# Mutating a nanobody against a bacterial tail assembly chaperone

The target is a bacterial tail assembly chaperone, or possibly one domain of it: MVDETVEENTATGSDDFRIPETWTELCENEPLFSLLPPLAPAERLSFKQAAQLRKLSGMAGFTLNADINGPEAKSLDDIEAKIDERMEFVGTALDWVKSLTDEPDKVDEWTTGIGLDELFWLIEAILMFYTDQLGKSLASKRKSASTRSN

The starting binder is a nanobody (VHH): EVQLVESGGGVVQPGGSLRLSCAASGFKIKLYDMYWYRQAAGIERELIASIPSFRPGKYVDSVKGRFTISRDNSENTMYLQMNSLRAEDTGLYYCTAVGLFGDLLDPDSLGYWGQGTLVTVSS

Computed backbone of the complex, before any changes:
């Protein structure tokens, strides 16, 4: 139920960003994703992998609550602290991505030469994609169970 | 060259609507948190809305429910849809962008408070 409050807070039209519905669409929107090795699909995540995904989404929550005060409130110390937190998030999320594939070294190769802002963006895109896909998988299971009970 | 250009301001009656644009060049807005500020005469600039990458927009209470921030990454442009405008919404509107990992378009450091776009709400 992550979006109930968001829907009530918008007057017309919700946010305008859209999560790709398939891995192919994600790669069409950003070709860098096509260089990743095959990753386990969301419906095949282990309990530990799905739990880690939710934990990572919570850590990214500091970016979901973007400071309404914006850049005018920042100091150099605040900027340095945020950079450290974001580097730790990136590292932890990359470990999670590696857990989805038999070829973890190719994930490390994939990061080579990518700037940190872009790498952060790419990682957030993967997490949002998997979170959305996992939600669809659970909805599909509930629909199938309901049909069987009839 | 990095630039942000605001447009879409004008004169409108109370209760009317305007859509502001913030066109960016020299960087990809999809990688940045984007912000709208406004400045009324005799008042300091105030942050009114923000839109992080991949997240819904956030708003100060005075505009919540009336304004909608959005972005179009393919056009490299951010928007502010302003509905139910009031006299107190009159002012200069500015946009800015902040990178997350030290690639900052810091408006205080770089002077990116451009000309803005003027919104006048009058009967």
């Amino acid at each position: 139920m992550v979006d109930e409050t968001v829907e009530e807070n918008t007057a017309t039209g919700s946010d305008d960003f859209r999560i790709p519905e398939t891995w192919t669409e994600l790669c069409e929107n950003e070709p860098l994703f096509s260089l990743l090795p095959p990753l386990a699909p969301a419906e095949r995540l282990s309990f530990k992998q799905a739990a880690q995904l939710r934990k990572l989404s919570g850590m990214a929550g500091f970016t979901l609550n973007a400071d309404i005060n914006g850049p005018e409130a920042k100091s150099l110390d605040d900027i340095e602290a945020k950079i450290d937190e974001r580097m730790e998030f990136v590292g932890t999320a990359l470990d999670w991505v590696k857990s989805l594939t038999d070829e973890p070294d190719k994930v490390d190769e994939w990061t080579t030469g990518i700037g940190l802002d872009e790498l952060f963006w790419l990682i957030e895109a993967i997490l949002m994609f998997y979170t959305d896909q996992l939600g669809k998988s659970l909805a599909s299971k509930r629909k199938s169970a309901s049909t069987r009970s009839n | 060259e990095v630039q942000l250009v605001e447009s879409g301001g004008g004169v409108v009656q109370p209760g009317g609507s305007l859509r502001l644009s913030c066109a960016a060049s020299g960087f990809k807005i999809k990688l940045y948190d984007m912000y709208w500020y406004r400045q009324a005469a005799g008042i300091e600039r105030e942050l009114i809305a923000s839109i992080p990458s991949f997240r819904p927009g956030k708003y100060v209470d005075s505009v919540k429910g009336r304004f909608t921030i959005s972005r179009d990454n393919s056009e490299n442009t951010m928007y502010l849809q302003m509905n139910s405008l009031r006299a107190e919404d009159t002012g200069l509107y500015y946009c800015t962008a902040v990178g997350l990992f030290g690639d900052l378009l810091d408006p205080d450091s770089l002077g990116y408070w451009g000309q803005g776009t003027l919104v006048t709400v009058s009967s």

The site combines helices and loops. The binder's CDR1 loop meets target E30, E118 and W121, CDR2 reaches target A66 and the helical stretch from W121 to M128, and CDR3 lies against target R86, M87, L116, D117 and F120. The framework touches target I68, N69 and E72.

All structures and changes in binding here are predictions, not measurements. Numbering runs sequentially along each chain, not by an antibody scheme. Each trial mutates the binder and is compared with the current lead, the best design so far.

## 1. What does Y32->N do in CDR1?

Y32->N scores level with the starting design and is not kept. Tyrosine grazes target D117, while asparagine has no steady partner. The binder shifts and gains other contacts, including a salt bridge from its D33 to target R86, with no net predicted benefit.

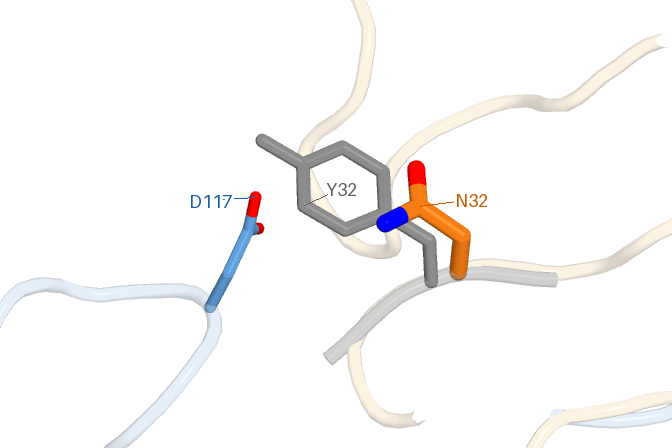
Y32->N beside target D117, with the old side chain gray, the new one orange and the target blue. Throughout, dashed lines are the polar contacts of just the one model drawn; some don't hold up in repeat predictions, and the text doesn't count them.

## 2. How does Y59->I fare in CDR2?

Y59->I makes little predicted difference, so the current lead stands. A faint touch on target I68 disappears, while binder L104 and L110 settle against target I83 and I79, respectively.

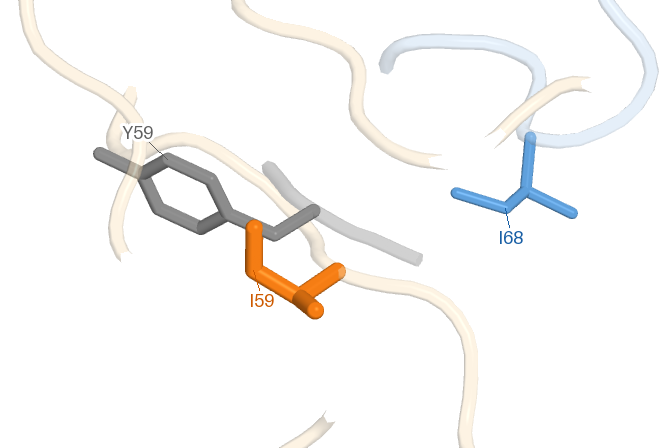
Y59->I with target I68.

## 3. What follows from K30->M in CDR1?

K30->M scores below the current lead. Lysine forms a salt bridge with target E30, rests against target W121 and makes a backbone hydrogen bond to it. The mutant cannot be placed reliably, so the lost positive charge is only a plausible cause.

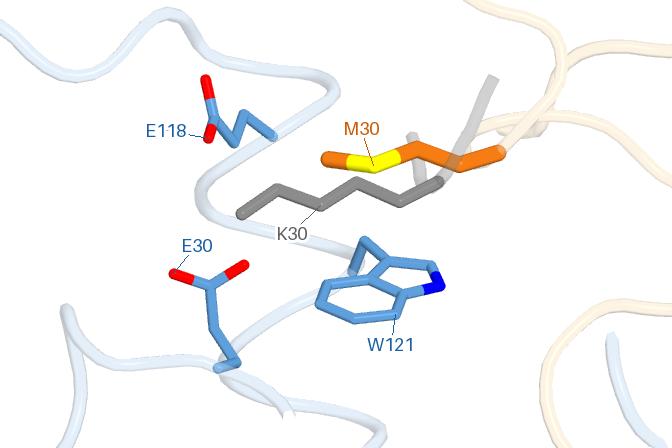
K30->M with target E30, E118 and W121.

## 4. What does S50->P change in CDR2?

S50->P scores about the same and is set aside. Serine brushes target A66 and I68, and proline brushes only A66. The binder moves and its F54 leaves target A125, apparently at little cost.

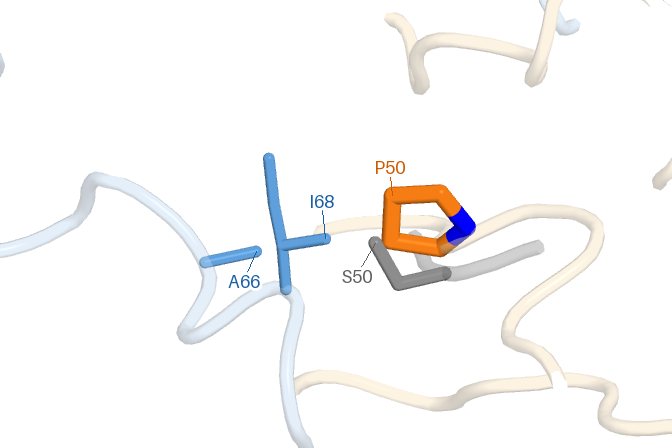
S50->P near target A66 and I68.

## 5. How does S53->G affect the design?

S53->G is expected to hurt. This CDR2 serine only skims target W121 and E124, and the mutant has no dependable pose, so contacts do not explain the drop. Glycine may make the loop too flexible.

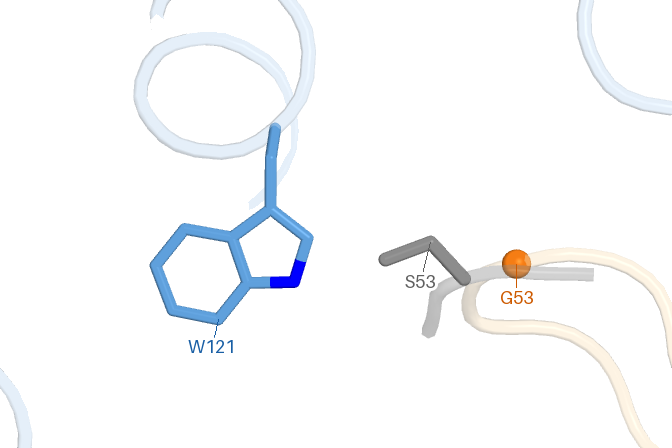
S53->G beside target W121.

## 6. What happens with P52->S in CDR2?

P52->S scores above the current lead and is carried forward. Proline rests against target A66, whereas serine lightly touches target L64, N65 and A66. These faint contacts hardly explain the gain; removing proline's backbone constraint may let the loop sit better.

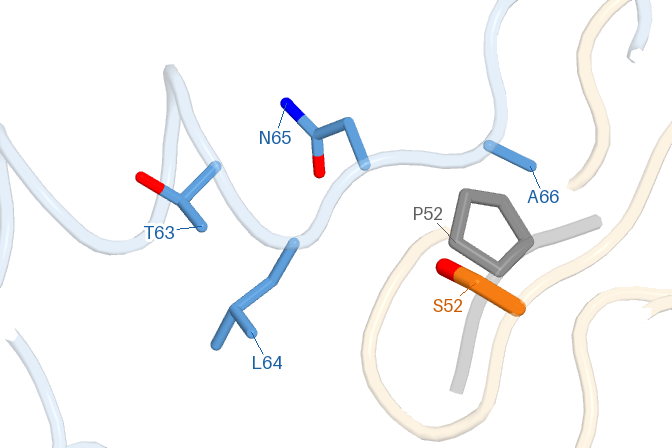
P52->S with target T63, L64, N65 and A66.

## 7. What does L104->N do in CDR3?

L104->N comes out even and is not adopted. Leucine lies against target I79, while asparagine makes no lasting contact, suggesting that this hydrophobic contact is dispensable.

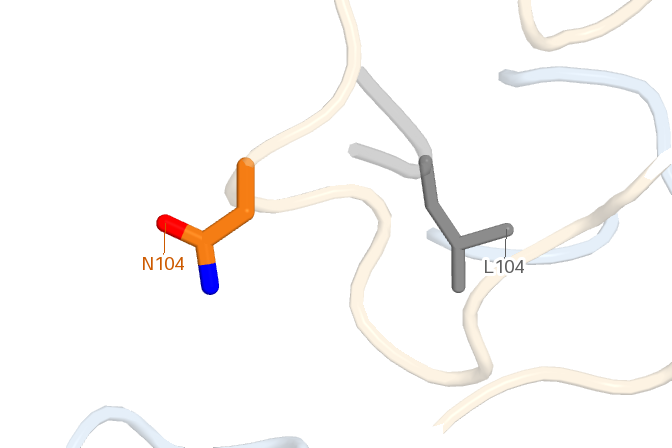
L104->N, with the old binder laid onto the new pose and no target residue near enough to draw.

## 8. How does Y59->F compare?

Y59->F scores on a par with the current lead, which stays. Phenylalanine keeps the light touch on target I68 and adds one on A11, while the binder shifts and its R55 loses a hydrogen bond to target N65. With isoleucine also tolerated, position 59 appears permissive.

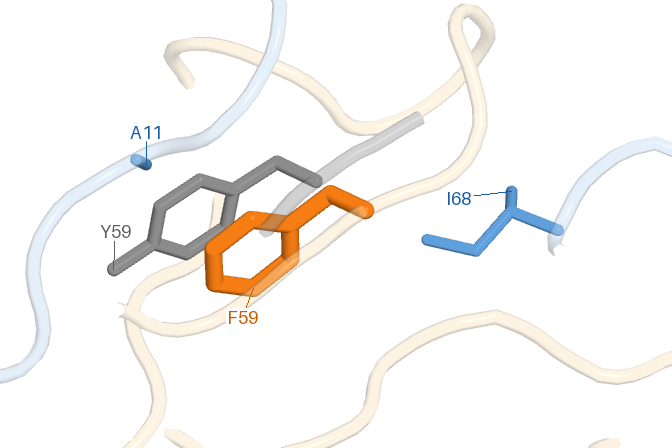
Y59->F with target A11 and I68.

## 9. What comes of L110->I in CDR3?

L110->I is expected neither to help nor to hurt, and leucine stays. Isoleucine fits against target P71, which leucine only grazes, but the closer contact seems to add little.

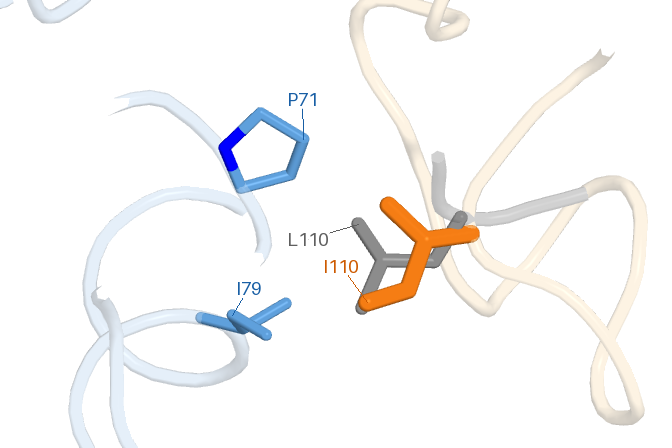
L110->I near target P71 and I79.

## 10. What does F54->L do in CDR2?

F54->L scores below the current lead. Phenylalanine spans a largely hydrophobic patch of target F17, W121, E124, A125 and M128. Leucine loses F17 and A125, and binder L47 and R55 lose their respective contacts with target N69 and N65. The broad ring probably fills this surface better.

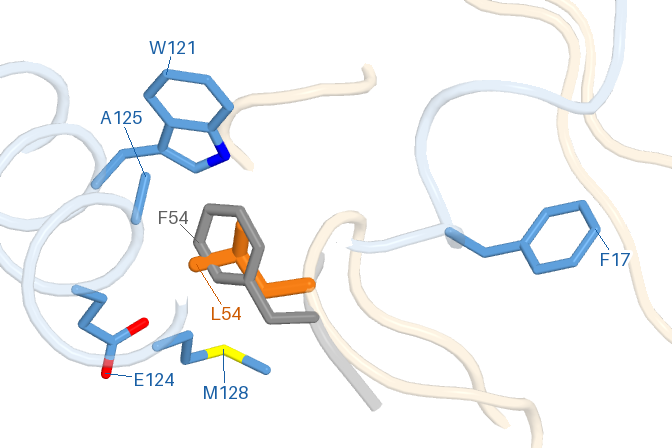
F54->L among target F17, W121, E124, A125 and M128.

## 11. How does S50->W fare?

S50->W is expected to help and joins P52->S in the current lead. Where serine only brushes target A66, D67 and I68, tryptophan lies against target D67 and G70 and hydrogen-bonds to the D67 backbone. The binder shifts, its Y35 leaving target G70 and P71 and its L47 leaving target I68. Fuller packing at position 50 may outweigh those losses.

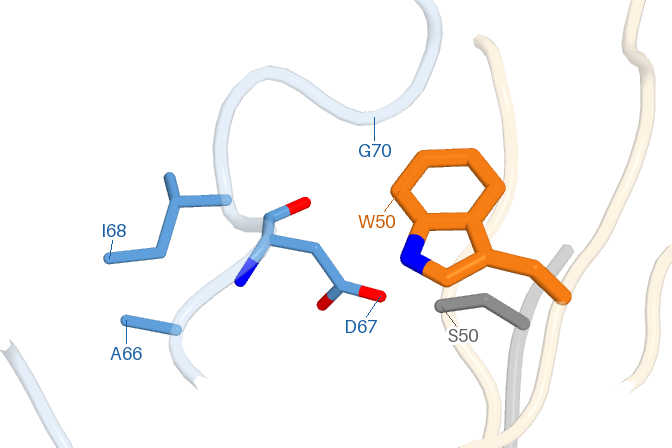
S50->W with target A66, D67, I68 and G70.

## 12. What is the effect of F54->I?

F54->I scores far below the current lead. The ring covers target F17, W121, E124, A125 and M128, but the isoleucine mutant yields no trustworthy pose. Together with the leucine result, this suggests that hydrophobicity alone cannot replace aromatic size and shape.

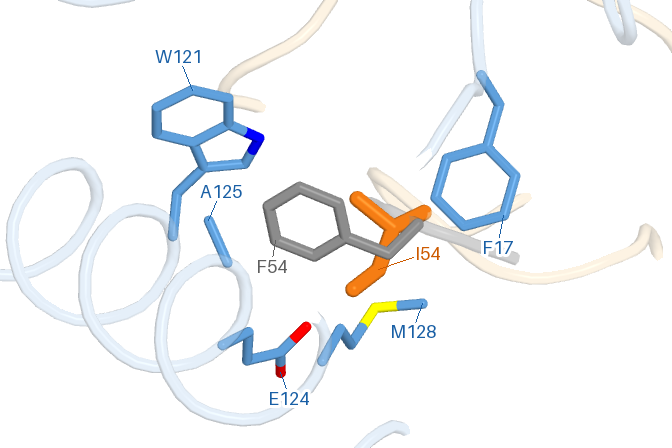
F54->I with target F17, W121, E124, A125 and M128.

## 13. What happens with K30->I?

K30->I is expected to hurt badly. Lysine engages target E30 and W121, while the mutant's placement is too uncertain to assign contacts. Neither isoleucine nor methionine can form the salt bridge, and isoleucine's branching near the backbone may add a further cost.

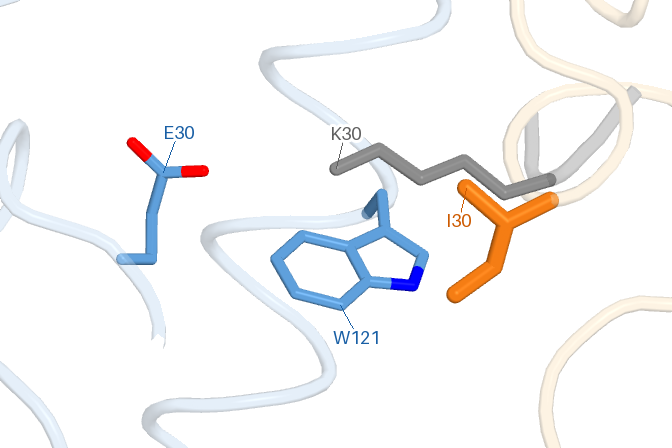
K30->I beside target E30 and W121.

## 14. What does W50->L change?

W50->L scores about level, so tryptophan stays. Leucine trades the contacts with target D67 and G70 for packing against target I68. In the shifted pose, binder L47 and V60 also meet I68, and binder S52 hydrogen-bonds to target N65. Tryptophan's hydrogen bond therefore seems replaceable.

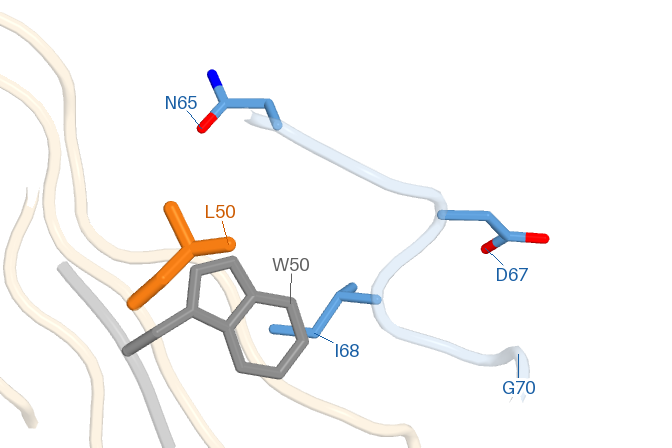
W50->L with target N65, D67, I68 and G70.

## 15. How does G99->K fare in CDR3?

With G99->K, the design scores below the current lead. Glycine skims target I79 and D117. Lysine presses against D117 without forming a salt bridge, and the binder shifts, its W50 losing the hydrogen bond to target D67 and contact with G70. There may be too little room for a side chain.

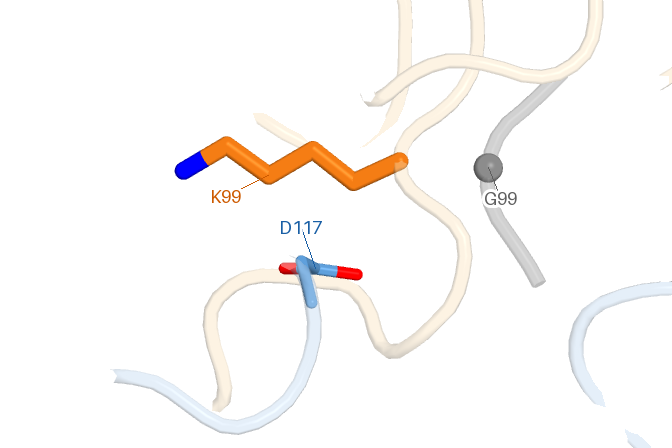
G99->K beside target D117.

## 16. What follows from F101->M in CDR3?

F101->M is expected to hurt. Phenylalanine nestles among target R86, M87, L116, D117 and F120, while methionine keeps only the L116 packing and the backbone hydrogen bond to D117. The binder shifts, gaining a salt bridge from its D33 to target R86 but losing its W50 hydrogen bond. A flexible chain probably fills this site less well than a ring.

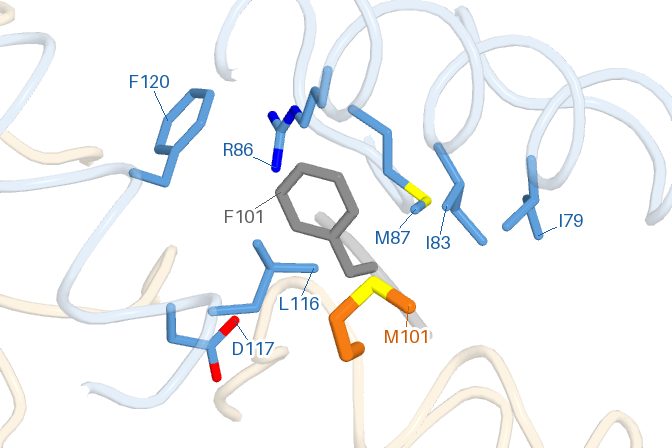
F101->M among target I79, I83, R86, M87, L116, D117 and F120.

## 17. What does L31->V do in CDR1?

L31->V scores above the current lead and is kept. Valine retains leucine's packing against target E118 and W121 and adds D117. As the pose shifts, binder K28 forms a salt bridge with target E30, binder K30 hydrogen-bonds to the backbone of target N29, and binder V98 meets target K74. The shorter side chain may let CDR1 sit closer.

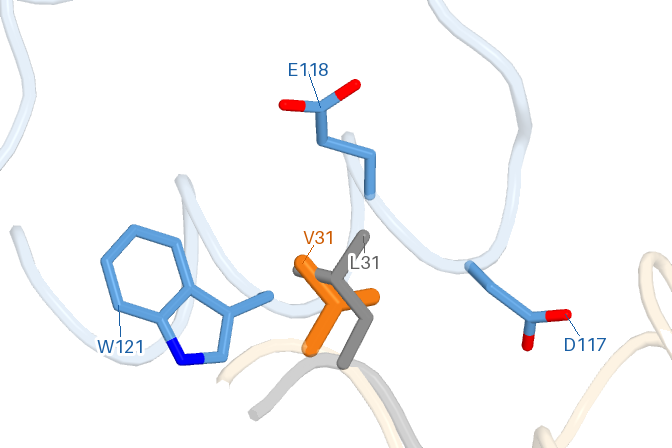
L31->V with target D117, E118 and W121.

## 18. How does G99->L compare?

G99->L scores far below the current lead. Glycine grazes target K74, I79 and D117, and leucine grazes only D117. The binder shifts and finds new contacts, but its K30 and D103 lose hydrogen bonds to the backbones of target N29 and L116, and its V98 leaves target K74. As with lysine, added bulk seems to disturb the wider fit.

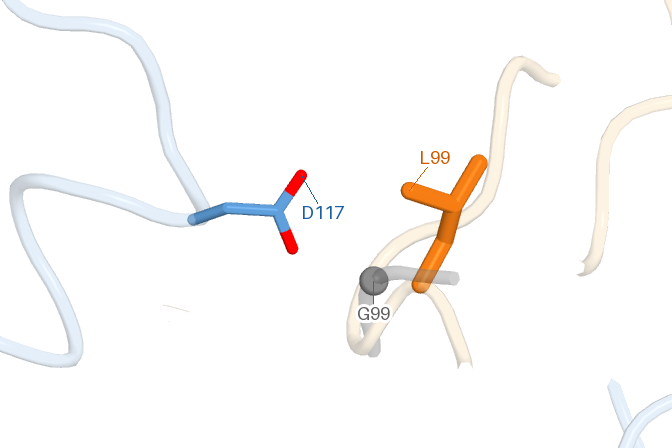
G99->L beside target D117.

## What does this target want from a binder?

The best design carries L31->V, S50->W and P52->S: EVQLVESGGGVVQPGGSLRLSCAASGFKIKVYDMYWYRQAAGIERELIAWISSFRPGKYVDSVKGRFTISRDNSENTMYLQMNSLRAEDTGLYYCTAVGLFGDLLDPDSLGYWGQGTLVTVSS

It scores far above the starting design, and its interface is predicted with moderate confidence.

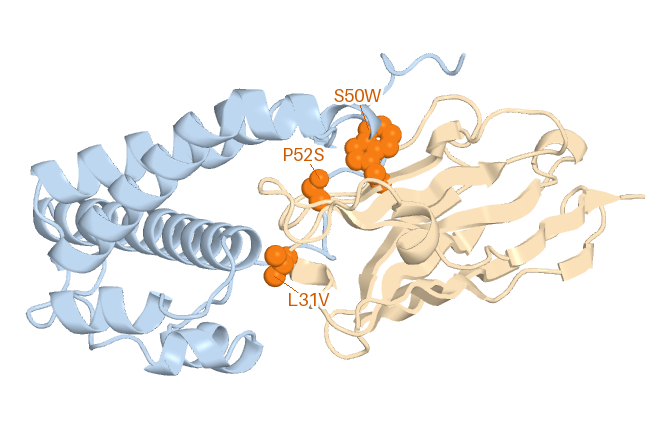
The final complex, with the target pale blue, the binder pale orange and the mutated side chains as orange spheres.

The predictions favor aromatic rings at binder positions 54 and 101, with F54 on the patch around target W121 and M128, and F101 among target M87, L116 and F120. In CDR1 they favor lysine at 30, facing acidic target E30, and compact valine at 31. Binder K28, D33 and R55 add salt bridges, and L100 and D103 hydrogen-bond to target D117, though no trial tests these binder positions.

In CDR2, the predictions prefer serine at 52 and 53 and a bulky hydrophobic residue at 50, where tryptophan and leucine score alike. Binder positions 32, 59, 104 and 110 tolerate the mutations tried. The predictions argue against aliphatic replacements for F54 or F101, hydrophobic replacements for K30, glycine at 53, and large side chains in place of G99.